Q: How does a binder grip a surface where greasy side chains lie among charges and exposed loop backbone? This site, on an HTH hxlR-type domain-containing protein, poses that problem.

Target: MDDRWSLHIVRALAFGAARYTAILRAVGSPRDVLAARLRSLTDAGVVRAVPGEGRPAGYELTSKGRDLAQVILVLKKWGDLYGDPDMQRLEIFHDDCGHEFVAELHCRACGRGLVPGSLSTASETEAPGRLDVNL

Starting nanobody: QVQLQESGGGLVQAGGSLRLSCAASGRTSGLYAMAWFRQTPGKEREFVAAINLNDGDTLYADSVKGRLTISRGNAKNTVSLQMNVLKPDDTAVYYCAALDFGLFWYRWYWGQGTQVTVSS

The two are predicted to dock like this:
Amino acid sequence: MDDRWSLHIVRALAFGAARYTAILRAVGSPRDVLAARLRSLTDAGVVRAVPGEGRPAGYELTSKGRDLAQVILVLKKWGDLYGDPDMQRLEIFHDDCGHEFVAELHCRACGRGLVPGSLSTASETEAPGRLDVNL
Amino acid sequence: QVQLQESGGGLVQAGGSLRLSCAASGRTSGLYAMAWFRQTPGKEREFVAAINLNDGDTLYADSVKGRLTISRGNAKNTVSLQMNVLKPDDTAVYYCAALDFGLFWYRWYWGQGTQVTVSS
């Protein structure tokens, strides 16, 4: 993701914008910037154009794009906690349970959440050793 | 920070017209919409009109439809409120407001207000 406009487009599509004008309204970029970013996201397989007469009827997220939308929901959690204190947060509600939705990361294998210092990289035993990353 | 400067308020007779203006300055790159609200003493601040800065789409309170018109000015991040066929009930302090809205976070900014007084 090479700029803020790409994240805003993914957010707009994730929340139901589909037609070009609705995306433009939601994102607030210049029209030429939006068009270029939609093409770039299409080329990257993040969005696809919905066929229409002479021009697309709209855009939608691919499965790759929907997975990226999950990433920006984790970013929202971080921004809600550590972002500019003068900004109010948008509340998102989970329709299934009626509670506010907050994204969390859990290990697929054990179900536990992320613990600081509990991650490492690995390679095969006979390959170059584990990369030591000080984060 | 965003600063809002209103102008154009004053005294006008019923049936008359008045044009309010508001200019936003400072860090305006995230502004999504601008709006007018009004407040009479002892009452809650009331929405009047809003305009989306990206596409120019407008929204009006029912009480002012057909009489008041919000529009974008020639300068960036400037809006005006044309007020026609004014009634004594339109007497209020009129506040310009601007909505800074990013990915998931937003803030309203408010002007200091300008008095509009409609005499019978």

A: It needs both nonpolar contact and well-placed polar partners. All structures and binding effects here are computed, not measured in a laboratory. Numbering is sequential along each chain, not an antibody scheme. Substituted residues are the binder's, and the partners they contact are the target's. The template is the best design so far.

Q: In CDR3, Trp105 lies against Lys76, Gly79, Met87 and Arg89 and hydrogen-bonds to Asp80. Does Trp105→Thr push affinity up or down?

A: Down, by prediction, with no reliable binding mode. Threonine is probably too short to span those partners.

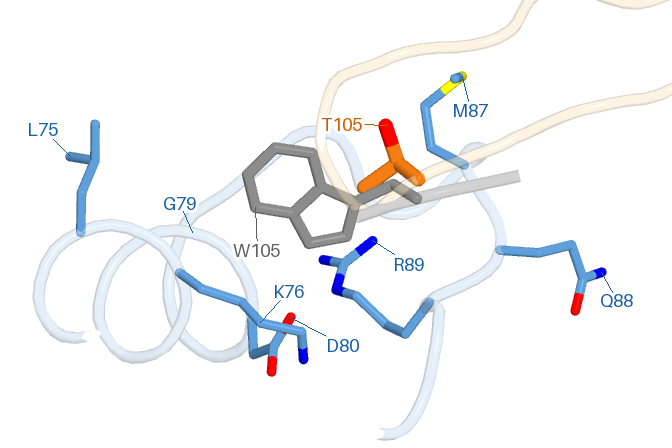
Trp105→Thr near target Lys76, Asp80 and Met87, with the old side chain gray, the new orange and target residues blue. Throughout, dashed lines are the polar contacts of just the one model drawn; the discussion ignores those that don't recur across predictions.

Q: Neighboring Phe104 contacts Arg11, Phe15, Ile72, Lys76, Leu90 and Ile92, and pairs backbones with Leu90. Would Phe104→Leu hurt binding?

A: Yes, it's predicted to hurt, and the placement becomes uncertain. Leucine is still greasy but may fill this space less well than a flat ring.

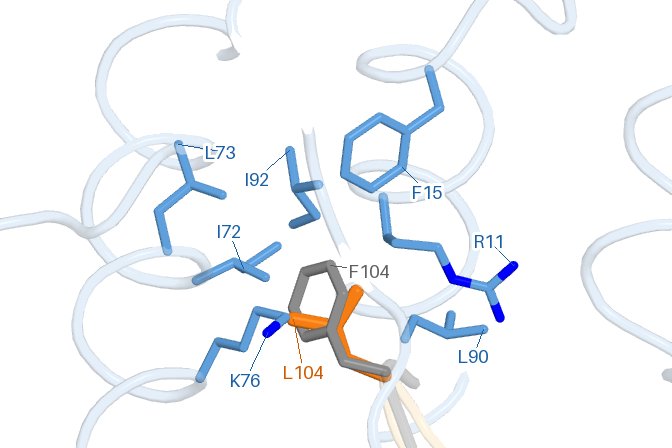
Phe104→Leu with target Arg11, Phe15, Ile72 and Leu90.

Q: In CDR2, Asn52 rests against Arg25. Is the interaction likely to be reinforced by Asn52→Asp?

A: No, it's predicted to be undermined, with no dependable docking. An acid beside arginine looks attractive, but might crowd the binder's Asp55 and Asp57 with like charge.

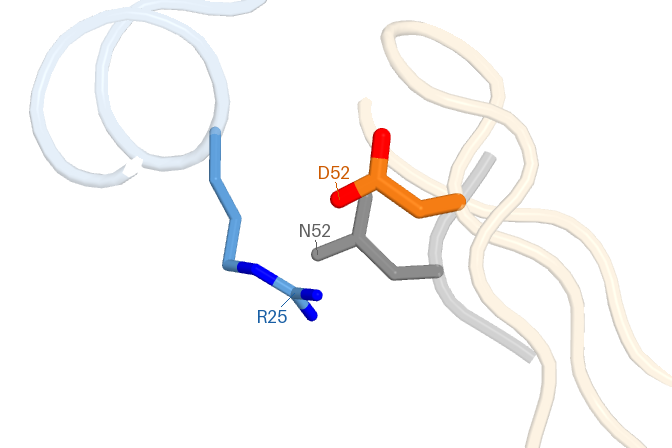
Asn52→Asp beside target Arg25.

Q: Trp105 donates a hydrogen bond to Asp80. Is binding impaired by Trp105→Arg?

A: Yes, impaired in the prediction, and no clear arrangement emerges. Arginine could pair with Asp80, but it lacks the broad ring and may be repelled by Lys76 and Arg89.

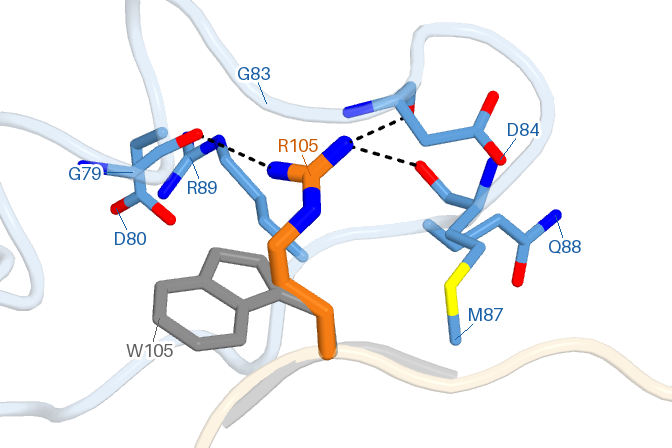
Trp105→Arg with target Asp80, Met87 and Arg89.

Q: Say we combine Phe104→Val and Trp105→Thr, replacing both rings that contact Lys76. Gain, loss or no real change?

A: A predicted loss, without a trustworthy placement. The threonine is already unfavorable alone, so valine's share is unknown.

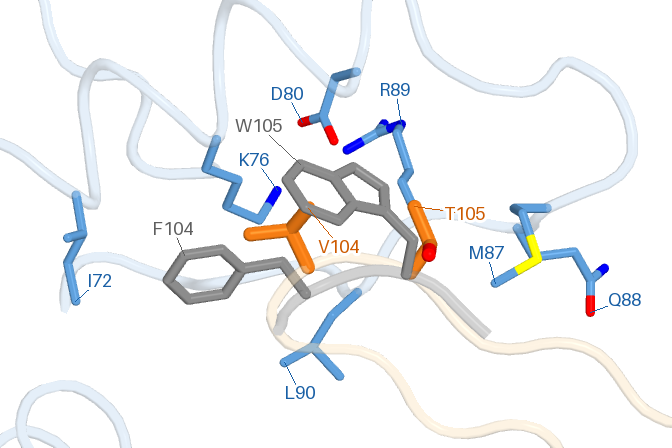
Phe104→Val and Trp105→Thr laid onto the template's pose, with target Ile72, Lys76 and Asp80.

Q: Asp100 in CDR3 grazes Met87, which Trp105 also contacts. Do Asp100→Arg and Trp105→Tyr together move affinity up or down?

A: Down, as modelled, with the docking unresolved. Tyrosine may not reproduce tryptophan's reach, but the arginine could equally be responsible.

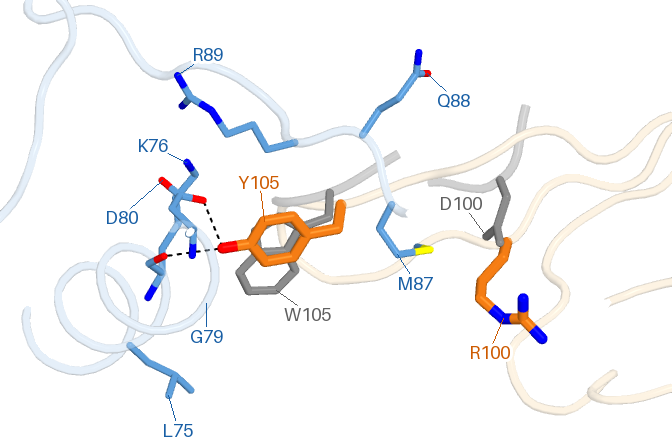
Asp100→Arg and Trp105→Tyr with target Asp80, Met87 and Arg89.

Q: Asp55 in CDR2 forms a salt bridge with Arg25. Would Asp55→Asn hurt?

A: No, it's predicted to help, and this mutant becomes the template. Asn55 meets Ser29 and hydrogen-bonds to its backbone. The binder's Asn52 now bonds to the Gly28 backbone, while its Asp57 loses the bridge to Arg25. An amide can donate hydrogen bonds where a carboxylate cannot, which may suit this loop.

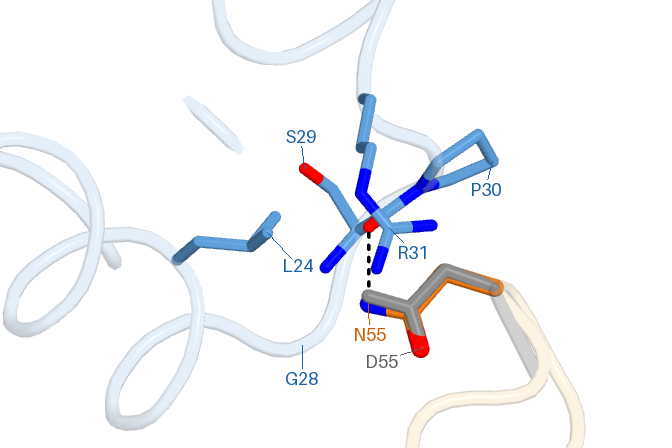
Asp55→Asn with target Gly28, Ser29 and Pro30, the old binder laid onto the new pose.

Q: Phe104 now contacts Arg11, Ile72, Lys76 and Ile92. Does Phe104→Leu reinforce the interaction in this template?

A: No, it's predicted to undermine it, again leaving the placement uncertain. The CDR2 change apparently doesn't make up for the missing ring.

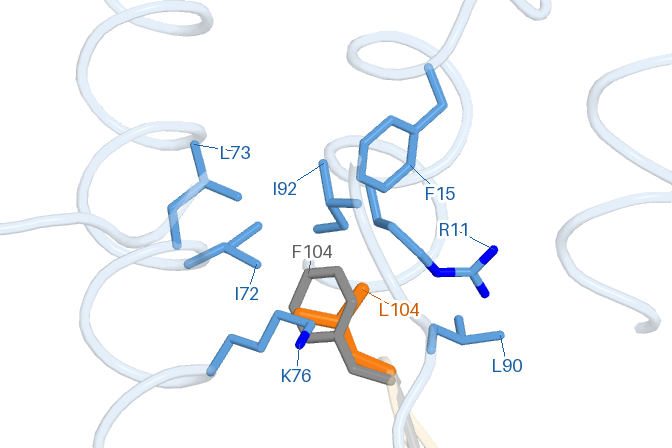
Phe104→Leu with target Arg11, Ile72, Lys76 and Ile92.

Q: Asn54 in CDR2 bonds to the Gly28 backbone and touches Ser29 and Pro30, while Gly102 in CDR3 skims His8. Is binding impaired by Asn54→Phe with Gly102→Lys?

A: Not at all; it's predicted to be enhanced, and both carry forward. Phe54 lies against Arg4, Trp5 and Pro30, plausibly good company for a ring. Lys102 still only skims His8, but the binder's Leu103 gains a backbone hydrogen bond to that residue. Neither substitution can be credited alone.

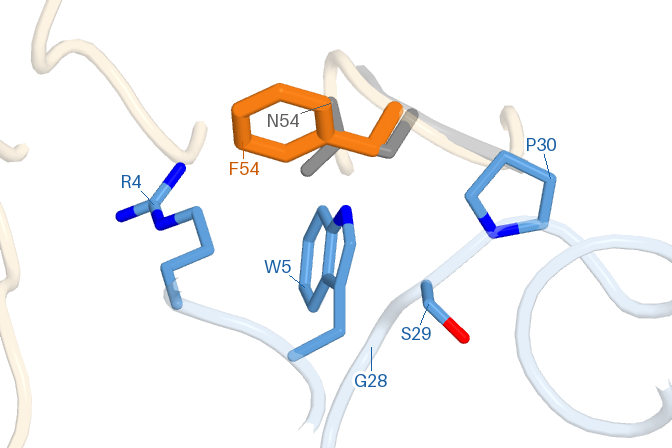
Asn54→Phe with target Arg4, Trp5 and Pro30.

Q: Say we make Asn52→Val, Phe54→Arg, Phe104→Trp and Trp105→Leu. The old residues bond to Gly28, contact Trp5 and flank Lys76. Gain or loss?

A: A large predicted loss, with no credible binding mode. So much changes in both loops that no single cause stands out.

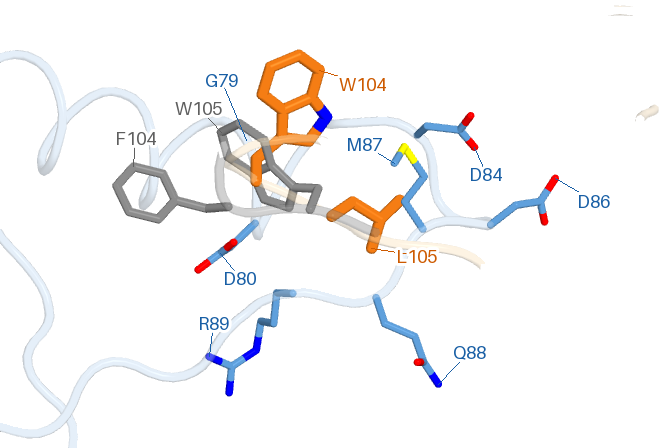
Phe104→Trp and Trp105→Leu laid onto the template's pose, with target Asp80, Met87 and Arg89.

Q: Tyr106 in CDR3 lies along Gln88, Arg89 and Leu90, with hydrogen bonds to Gln88, including between backbones. What's your opinion of Tyr106→Leu: affinity up or down?

A: Sharply down in the prediction, and the binder finds no settled position. Leucine could keep the backbone bond, so the missing polar aromatic side chain probably matters.

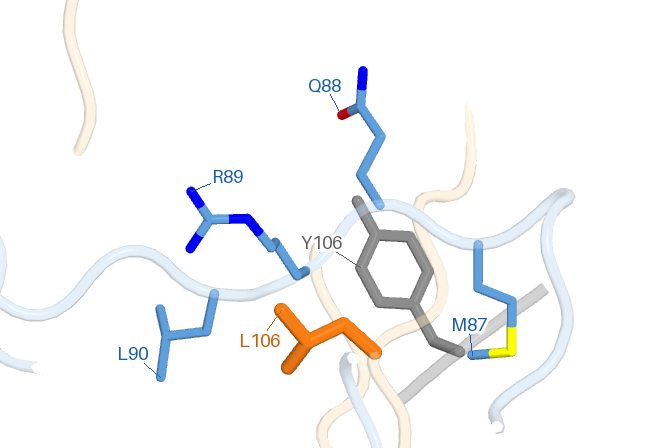
Tyr106→Leu with target Gln88, Arg89 and Leu90.

Q: Tyr32 in CDR1 bonds to the Val27 backbone and touches Gly28, and Phe104 still sits by Ile72 and Ile92. Would Tyr32→Lys with Phe104→Leu hurt?

A: Yes, it's predicted to hurt badly. Lys32 only brushes the stretch from Arg25 to Gly28. Leu104 keeps the Leu90 backbone bond and contacts Arg11, Phe15 and Lys76, but loses both isoleucines. Either change may contribute.

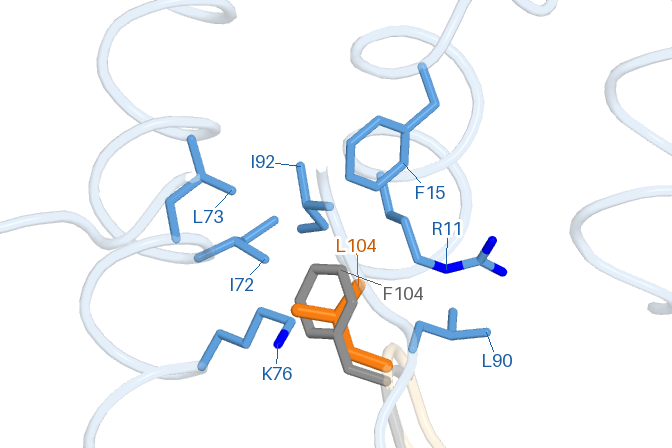
Phe104→Leu with target Arg11, Phe15, Lys76 and Leu90.

Q: Tyr32 and Asn55 bond to the Val27–Ser29 backbone, Phe54 meets Trp5, and Phe101 in CDR3 contacts Arg11 and Leu90. Do Tyr32→Phe, Phe54→Asn, Asn55→Asp and Phe101→Leu reinforce the interaction?

A: No, they're predicted to undermine it severely. Phe32 and Asp55 lose those backbone bonds, and Leu101 has no lasting contact, though Asn54 bonds to Gly28. The lost hydrogen-bond donors may explain part of it.

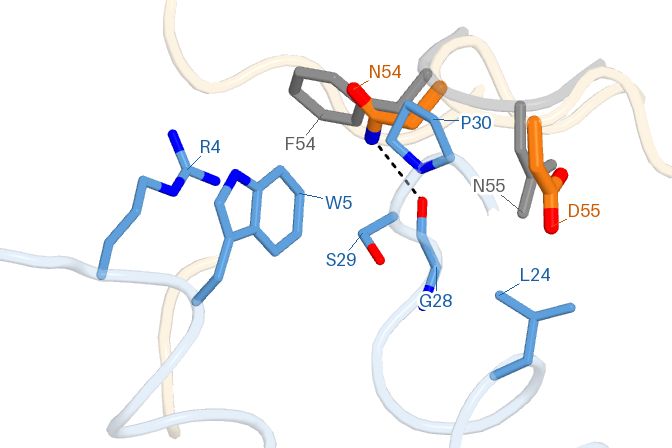
Phe54→Asn and Asn55→Asp with target Trp5, Gly28, Ser29 and Pro30.

Q: Asn52 bonds to the Gly28 backbone, and Asp100 now rests against Met87. Is binding impaired by Asn52→Leu with Asp100→Ser?

A: Yes, it's predicted to be impaired. Leu52 merely grazes Arg25, and Ser100 grazes Met87. The binder's Phe54 trades Trp5 for Leu24 and Arg25, and its Asn55 lets go of Ser29. The amide at 52 may hold CDR2 in register, though serine's effect isn't separable.

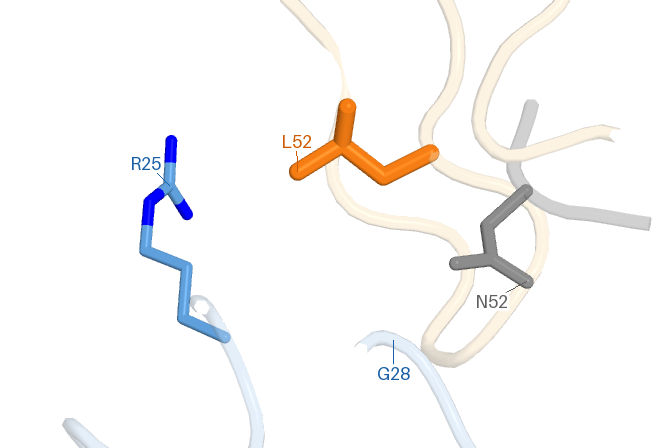
Asn52→Leu with target Arg25 and Gly28.

Q: Asn55 bonds to the backbone of Gly28 and Ser29. Say we make Asn55→Gly. Gain or loss?

A: A predicted loss. Gly55 bonds to Gly28 through its own backbone but loses Ser29, and it may leave the loop floppier.

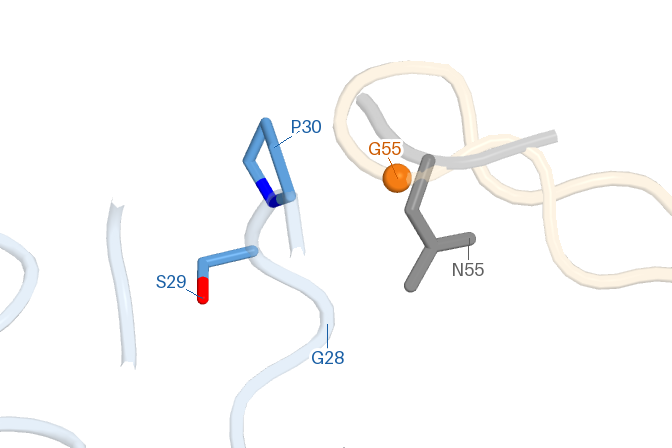
Asn55→Gly with target Gly28, Ser29 and Pro30.

Q: Phe101 lies against Arg11 and Leu90. Does Phe101→Arg send affinity up or down?

A: Up, by prediction, making this the template. Arg101 contacts His8 and hydrogen-bonds to the Val27 backbone, although the binder's Leu103 loses its bond to His8. A long donor reaching a backbone carbonyl seems worth more here than the ring.

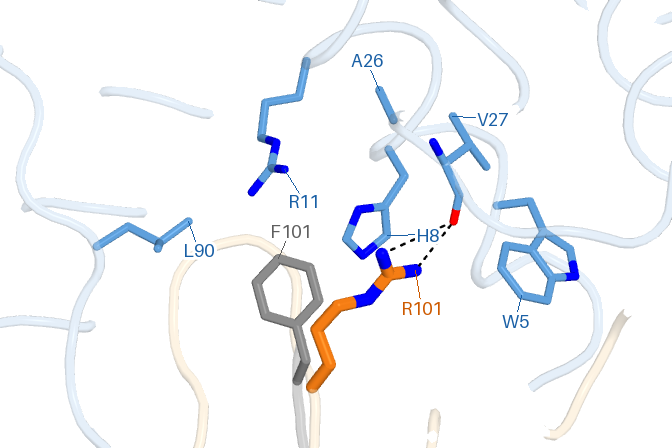
Phe101→Arg with target His8, Arg11, Val27 and Leu90.

Q: The binder's Ser29, in CDR1, bonds through its backbone to Arg4. Asp100 skims Met87, Tyr106 bonds to Gln88, and Arg107 forms a salt bridge with Asp86. Would Ser29→Asp, Asp100→Glu, Tyr106→Trp and Arg107→Lys hurt?

A: No, together they're predicted to help, and all carry forward. Glu100 settles against Met87, Trp106 keeps the Gln88 bonds and adds contact with Arg89, and Lys107 keeps the bridge. Asp29 only grazes Arg4. Fuller coverage of the Asp86–Leu90 loop may be the reason, but no substitution is isolated.

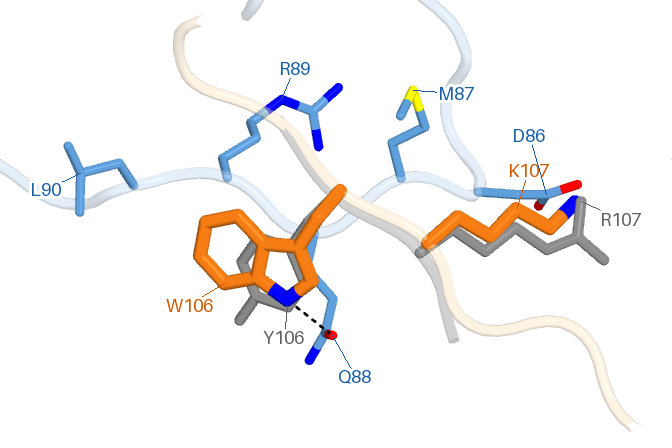
Tyr106→Trp and Arg107→Lys with target Asp86, Gln88, Arg89 and Leu90.

Q: Phe54 now contacts Arg4 and Trp5. Is the interaction reinforced by Phe54→Ile?

A: No, it's predicted to be undermined. Ile54 touches Trp5 and Pro30 but loses Arg4, and the binder's Arg101 leaves His8. A flat ring probably suits arginine and tryptophan better than a branched chain does.

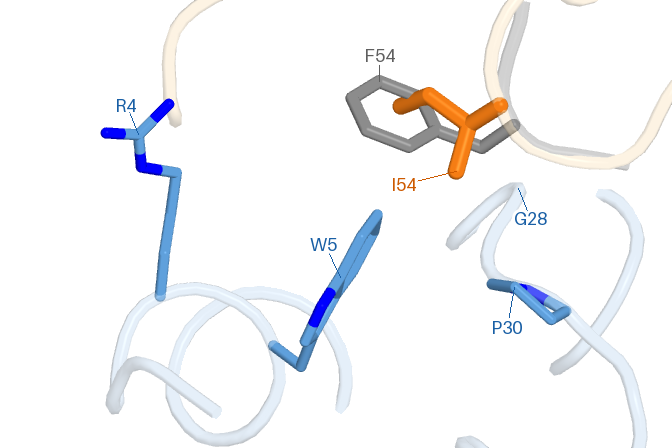
Phe54→Ile with target Arg4, Trp5 and Pro30.

Q: Which design comes out best overall?

A: The one carrying Ser29→Asp, Asn54→Phe, Asp55→Asn, Asp100→Glu, Phe101→Arg, Gly102→Lys, Tyr106→Trp and Arg107→Lys. It is predicted to bind far better than the start, with a confidently modelled interface.

Final sequence: QVQLQESGGGLVQAGGSLRLSCAASGRTDGLYAMAWFRQTPGKEREFVAAINLFNGDTLYADSVKGRLTISRGNAKNTVSLQMNVLKPDDTAVYYCAALERKLFWWKWYWGQGTQVTVSS

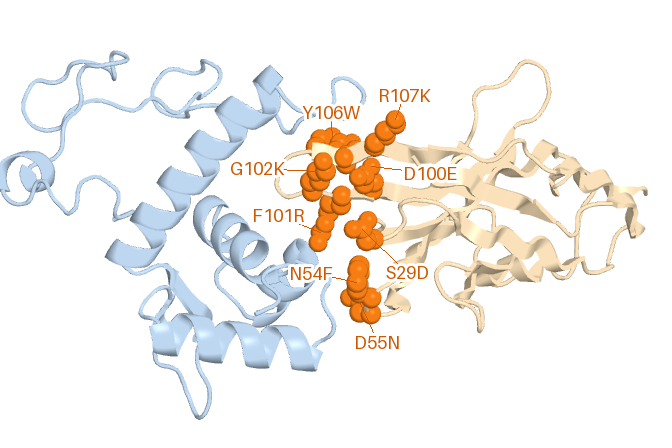
The final complex, with the target pale blue, the binder pale orange and side chains that differ from the start as orange spheres.

Q: What does this target want from a binder?

A: The predictions favor an aromatic core in CDR3: Phe104 against Arg11, Ile72 and Lys76, Trp105 reaching Asp80, and a large polar aromatic at 106 along Gln88–Leu90. Beside them, Leu103 contacts Leu7, His8 and Ile72, and a positive charge at 107 pairs with Asp86.

They also favor hydrogen-bond donors facing the target's Val27–Ser29 backbone, namely Asn52, Asn55 and Arg101, and a ring at 54 against Arg4 and Trp5. They disfavor leucine at 104 or 106, threonine or arginine at 105, isoleucine at 54, glycine at 55, and aspartate at 52 or 55, even where it offers a salt bridge to Arg25.